User: The target is a bacterial DUF3052 domain-containing protein.

Target sequence: MAGYSGTPLAKKLGIKNGFKVLIVNQPDHYFDLFDNFPEVEEGDEHEVLDFIHFFTTGKDELEEQLRFLKERMKKDGMLWVSWPKKASRIPTTVDENLVRSMALQNGLVDVKVCAVDDVWSGLKLVYRVKDR

Starting minibinder: RTEKEKARELGLKGTEMFKLRFLVRILMRGVYSDREIRKMPPEEALERVVEWAERNGMTGKEAARDPSLRRRAERLGPQVAKDVIEYLESQ

Backbone model:
Amino acid sequence: MAGYSGTPLAKKLGIKNGFKVLIVNQPDHYFDLFDNFPEVEEGDEHEVLDFIHFFTTGKDELEEQLRFLKERMKKDGMLWVSWPKKASRIPTTVDENLVRSMALQNGLVDVKVCAVDDVWSGLKLVYRVKDR
Amino acid sequence: RTEKEKARELGLKGTEMFKLRFLVRILMRGVYSDREIRKMPPEEALERVVEWAERNGMTGKEAARDPSLRRRAERLGPQVAKDVIEYLESQ
């Protein structure tokens, strides 16, 4: 079991029953991080989604995918971007400041940071209130 | 389709279907694209697990007893594990 404890991850991420979701580049242990994963429907890249969780280690991938995934968010939906923590020692060109900066360039704002597990950090991105 | 097939499909909606497709993604890494996997209906996703068994030199019944497959399916959830194992045993 990954090092998950305390507040349930589903609550931290805000993923809820009835959501249409898209998870991109998820680690093989993604579902192990949850005690009770919500009842959801898996969406695809052609749908508009309640919840997207995108894992990345590369700046170029982040830039390309953020531009694309923004257009797949419902106006009241959310996009979590996850990147490796420095302590994980996984090579990455992505950190929190880069995610925030690129989000702003795409008209999104960060509203919450959270550790997904011992390896991955996450930043919650949403449309600005005026754009909803 | 038989009543048995309809009942099995009903057990694989929503999150259970998502987890089954995730299992297929892991088992068949490099064989099918994410796009292909996200479109798989329940029967097709279960057939991909049978295909994995065949690629690894196992019958369905042998795969149903494979410790690695069982552990991974069980970690995803008891319903996913039950549906996968029952399907494999029927092959």

All structures and outcomes here are computed predictions, not laboratory measurements. Is there any binding benefit from R21I/R38L?

Advisor: None. The pair is a large predicted liability, so the start remains the best design so far. The binder's Arg21 in helix 2 and Arg38 in helix 3 both form salt bridges with target Glu42, and Arg38 also reaches Glu45 and the Ile23 backbone. The mutant has no reliable placement, plausibly because hydrophobic side chains cannot replace these polar links, though neither edit is tested alone.

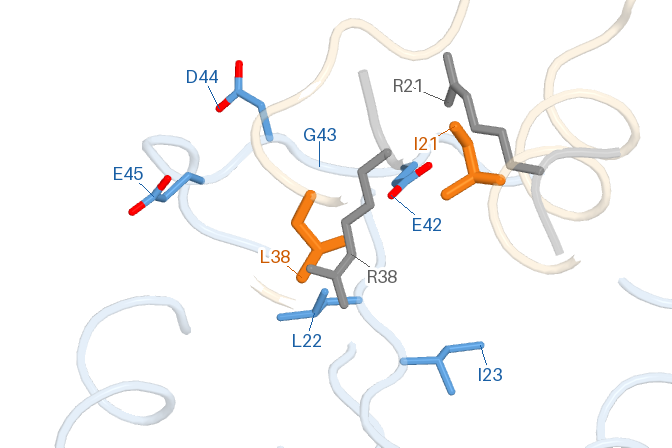
R21I/R38L near target Ile23, Glu42 and Glu45, with old side chains gray, new ones orange and target residues blue. Here and below, any dashes link polar atoms that lie close in one sampled model; the text counts only contacts that most of the models share.

User: Does T15K/I26R leave binding intact?

Advisor: No, it severely impairs predicted binding. In the binder's helix 2, Thr15 hydrogen-bonds to the target backbone at Pro38 and Val40, while Ile26 rests against target Asp28. Long, charged replacements may fit these close contacts poorly, but the modelled complex is too uncertain to show which matters.

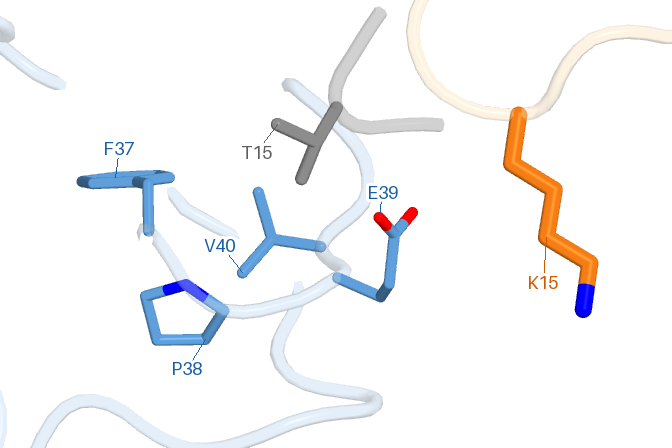
T15K, overlaid on the earlier design's pose, near target Pro38, Glu39 and Val40.

User: Is K19L likely to hurt the interaction with the target?

Advisor: Yes, it is predicted to hurt badly. Lys19 in binder helix 2 lies against target Phe31, and with leucine no dependable binding pose emerges. Lysine's flexible carbon chain may suit that ring in a way branched leucine does not.

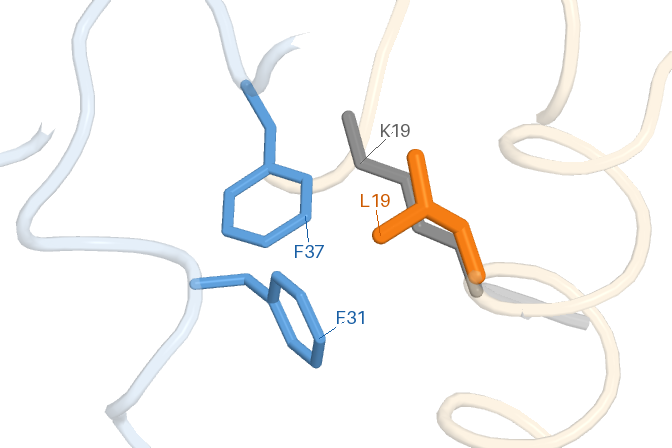
K19L beside target Phe31 and Phe37.

User: Does G14S bring any binding benefit?

Advisor: No predicted benefit and no harm, so glycine stays. Gly14 in binder helix 2 only grazes target Val40 and Glu41. Serine hydrogen-bonds to Glu39 and the Val40 backbone and touches Glu41, yet these extra contacts bring no advantage.

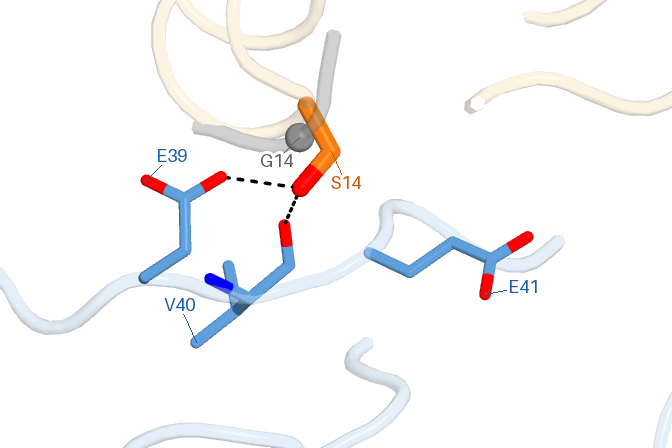
G14S beside target Glu39, Val40 and Glu41.

User: Does binding stay intact with K13S?

Advisor: Yes, and predicted binding improves, making this the best design so far. Lys13, in a binder loop, has no lasting target contact, whereas serine hydrogen-bonds to target Glu39. Its short side chain probably holds the hydroxyl close to the carboxylate.

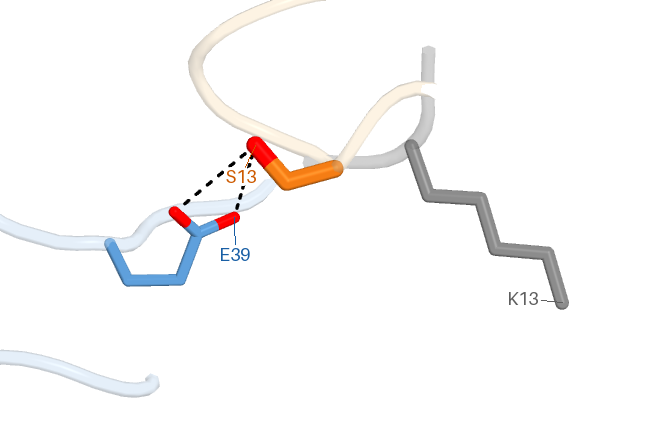
K13S beside target Glu39.

User: Could you tell me whether adding F18W/R75K is likely to hurt?

Advisor: Yes, the predicted interaction is far worse. In binder helix 2, Phe18 sits against a largely hydrophobic target patch of Val21, Ile23, Phe31, Phe37, Val40 and Glu42, and tryptophan touches the same residues. Lys75 in helix 6 keeps arginine's salt bridge to target Asp32, but binder Arg25 loses its bridge to Glu42. The larger ring may shift the helix, although the two edits cannot be separated.

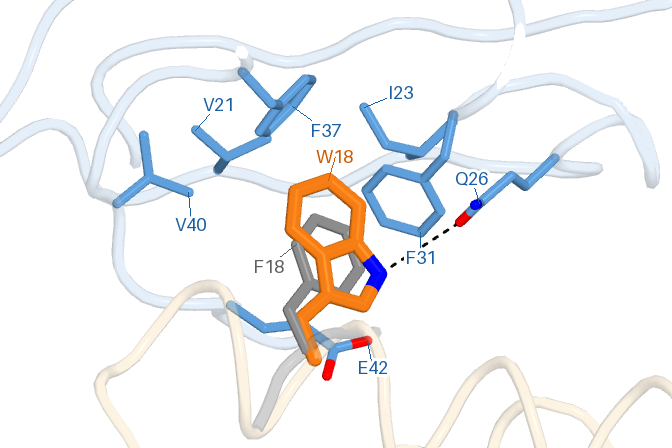
F18W among target Val21, Ile23, Phe31, Phe37 and Val40.

User: Any binding benefit from F18V?

Advisor: None. It is a major predicted liability. Of phenylalanine's target contacts, valine keeps only Phe31 and Glu42. Binder Arg25 also loses Glu42, and binder Arg38 loses target Ile23 and Asp44. Valine seems too small to cover the patch.

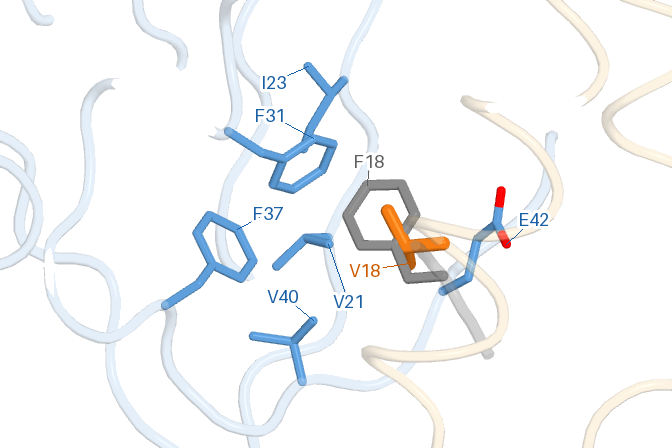
F18V among target Val21, Ile23, Phe31 and Glu42.

User: Does F22H leave binding intact?

Advisor: Yes, and it improves the prediction, so it joins K13S in the best design so far. Phe22 in binder helix 2 lies against target Gln26, Asp28 and Phe31. Histidine keeps those contacts and adds hydrogen bonds to Gln26 and the Asp28 backbone, while binder Arg25 now touches Gln26. A ring with polar nitrogens appears to suit this partly polar surface.

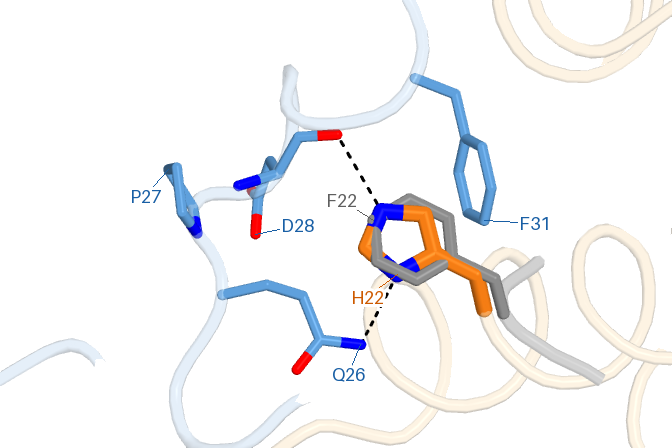
F22H beside target Gln26, Asp28 and Phe31.

User: Is I26K likely to harm the interaction?

Advisor: Yes, it is expected to weaken it. Lysine touches target Asp28 as isoleucine does, but forms no salt bridge despite the opposite charges. Binder His22 also loses its hydrogen bond to target Gln26, which may explain the decline.

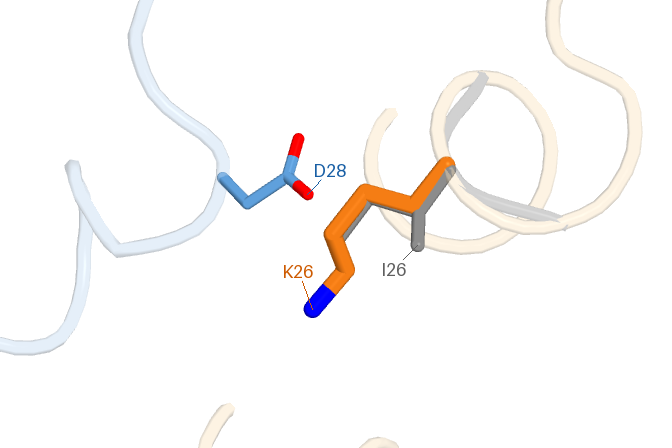
I26K beside target Asp28.

User: Is there any benefit from K19M?

Advisor: Neither benefit nor harm is predicted, so lysine stays. Methionine preserves the contact with target Phe31. Binder Lys4 gains a salt bridge to target Glu41, and target Phe37 touches binder Thr15 instead of Phe18. Set beside K19L, this suggests that a slender, flexible chain matters more than charge here.

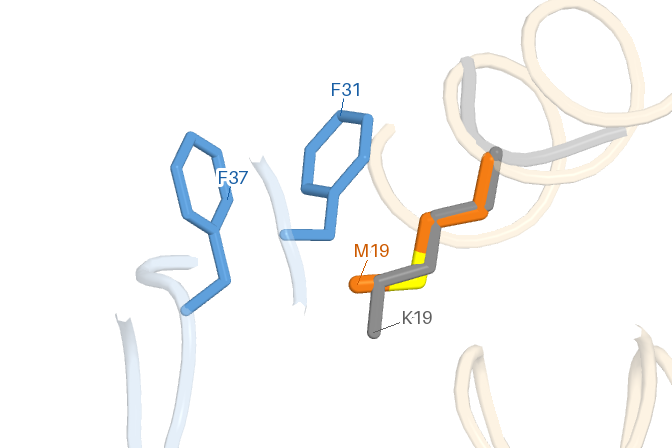
K19M beside target Phe31 and Phe37.

User: Does F18H leave binding intact?

Advisor: No, it greatly impairs modelled binding. Histidine touches target Val21 and hydrogen-bonds to its backbone, but gives up the rest of phenylalanine's patch. Binder Gly14 and Thr15 lose backbone hydrogen bonds to target Glu39, and a new salt bridge from binder Lys39 to target Glu45 does not compensate. This patch probably needs a nonpolar ring.

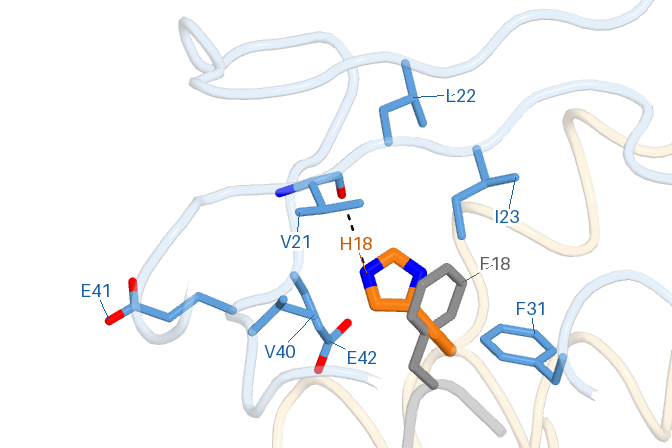
F18H among target Val21, Ile23, Phe31 and Val40.

User: Would T15L/R72N be likely to hurt?

Advisor: Yes, predicted binding is worse. Leu15 keeps the backbone-to-backbone bond with target Val40 and touches Phe37 and Glu39, but lacks threonine's hydroxyl for bonding to the Pro38 and Val40 backbone. In binder helix 6, Asn72 loses arginine's faint contact with target Asp28. The missing hydroxyl is a plausible cause, though not an isolated one.

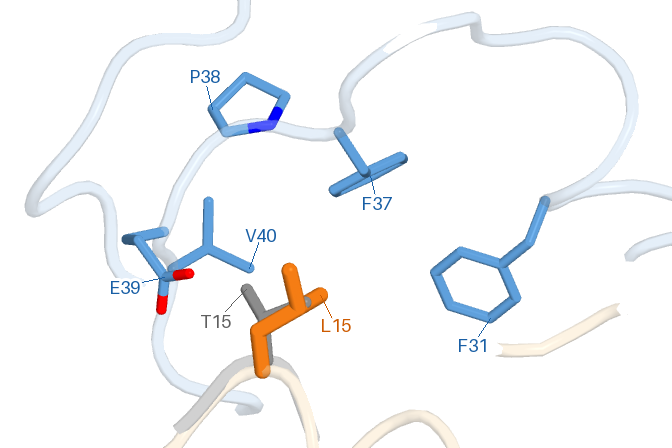
T15L beside target Phe37, Pro38, Glu39 and Val40.

User: Any binding benefit from F18N/R25H?

Advisor: None. The predicted loss is large, with no trustworthy pose. The edits replace the binder's Phe18 ring with a small polar group and remove Arg25 in helix 2, which touches target Gln26 and hydrogen-bonds to its backbone. Lost hydrophobic packing would fit the other Phe18 mutants, but R25H may contribute.

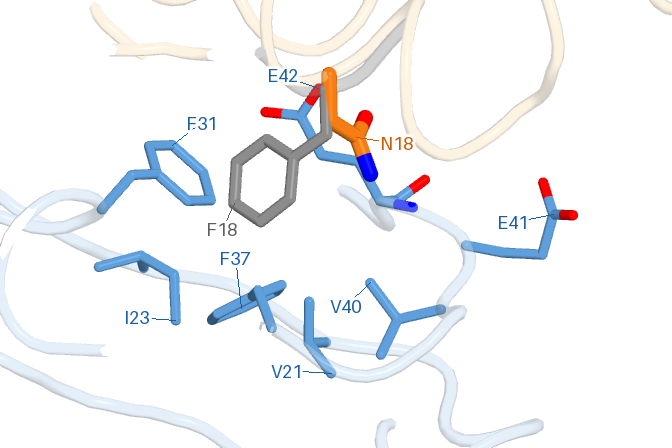
F18N, overlaid on the earlier design's pose, among target Val21, Ile23, Phe31 and Val40.

User: Does K4R/D83V keep binding intact?

Advisor: Yes, and predicted binding improves, so both edits enter the best design so far. Lys4 in binder helix 1 only brushes target Glu41, whereas arginine lies against it and forms a salt bridge. Position 83 in helix 7 has no stable target contact before or after, and binder Phe18 loses target Phe37. Arginine's reach may explain the gain, but an indirect effect of Val83 remains possible.

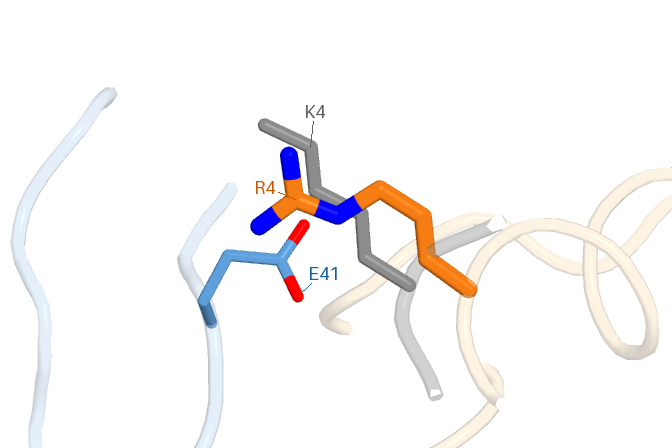
K4R beside target Glu41.

User: Could you tell me whether K19D is likely to hurt?

Advisor: Yes, it is predicted to hurt severely. Lysine's contact with target Phe31 gives way to a complex that cannot be placed with confidence. Aspartate is probably too short and polar for that ring, and the acidic target surface may repel it.

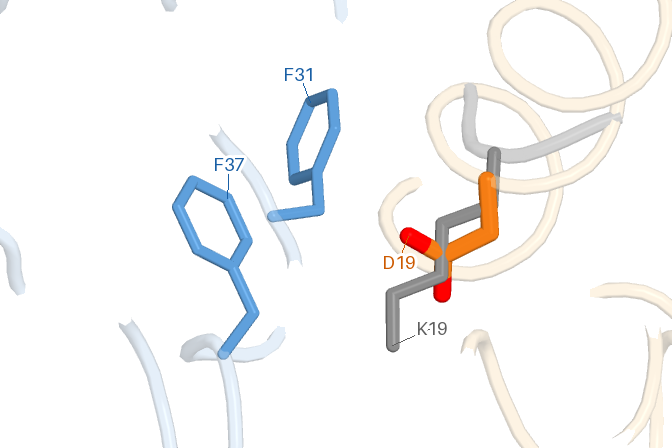
K19D beside target Phe31 and Phe37.

User: Does S13T/K19R offer any benefit?

Advisor: None. It is a predicted liability. Thr13 keeps serine's hydrogen bond to target Glu39 and adds packing there, while Arg19 touches target Phe31 as lysine does. The contacts do not explain the decline, and either edit could be responsible.

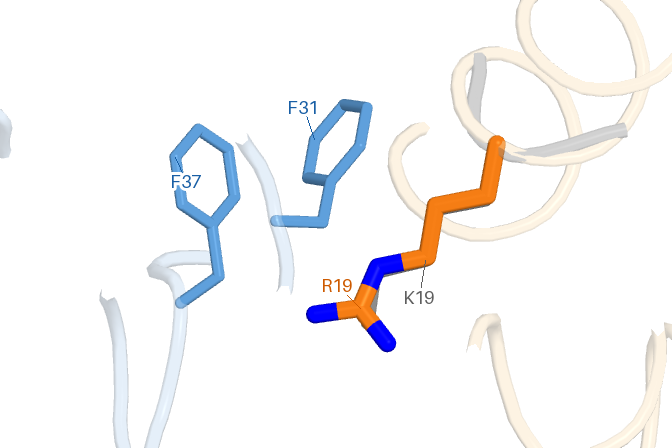
K19R beside target Phe31 and Phe37.

User: Does F18H leave binding intact now that K4R/D83V is present?

Advisor: No, predicted binding again falls sharply. Histidine bonds to the target's Val21 backbone and touches Val21 and Glu42, but loses Ile23, Phe31 and Val40. Binder Arg38 also loses its hydrogen bond to Ile23. New contacts, such as binder Asp34 with the target's Asn25 backbone, apparently cannot replace the hydrophobic packing.

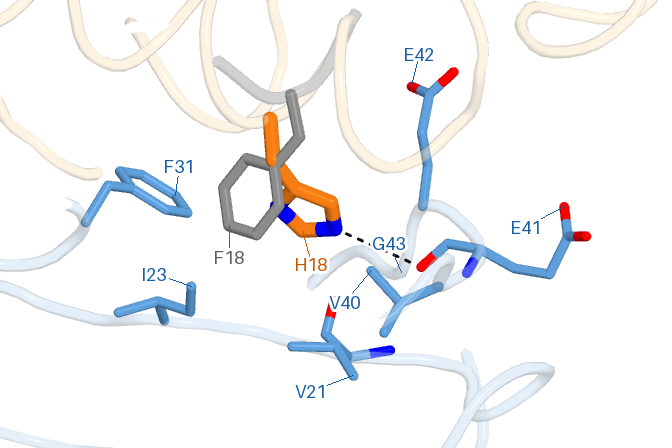
F18H among target Val21, Ile23, Phe31, Val40 and Glu42.

User: Which design comes out best, and what does this target want from a binder?

Advisor: The best carries K4R/K13S/F22H/D83V. Its predicted binding is far better than the start's, and its interface is modelled with confidence.

Final sequence: RTEREKARELGLSGTEMFKLRHLVRILMRGVYSDREIRKMPPEEALERVVEWAERNGMTGKEAARDPSLRRRAERLGPQVAKVVIEYLESQ

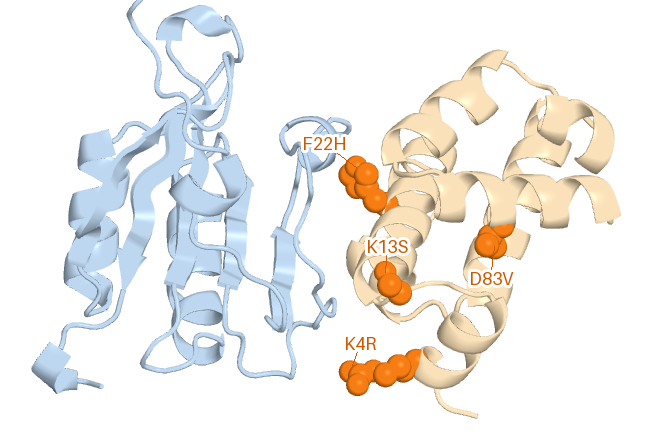
The final complex, with the target pale blue, the binder pale orange and side chains that differ from the start as orange spheres.

The predictions favor an interface built on binder helix 2. Phenylalanine at 18 covers the target's hydrophobic patch, threonine at 15 bonds to its backbone, and a slender lysine or methionine at 19 lies against its Phe31. Histidine at 22 combines packing with hydrogen bonds, and isoleucine is preferred to lysine at 26.

Around that core, they favor polar partners for the target's acidic residues: binder Ser13 for Glu39, and arginines at 4, 21, 29, 38 and 75 for Glu41, Glu42, Asp28, Glu45 and Asp32, respectively. They argue against smaller or polar residues at 18 and against leucine or aspartate at 19. On the evidence of paired edits only, they also discourage tryptophan at 18, replacing Thr15, and removing Arg21 and Arg38 together.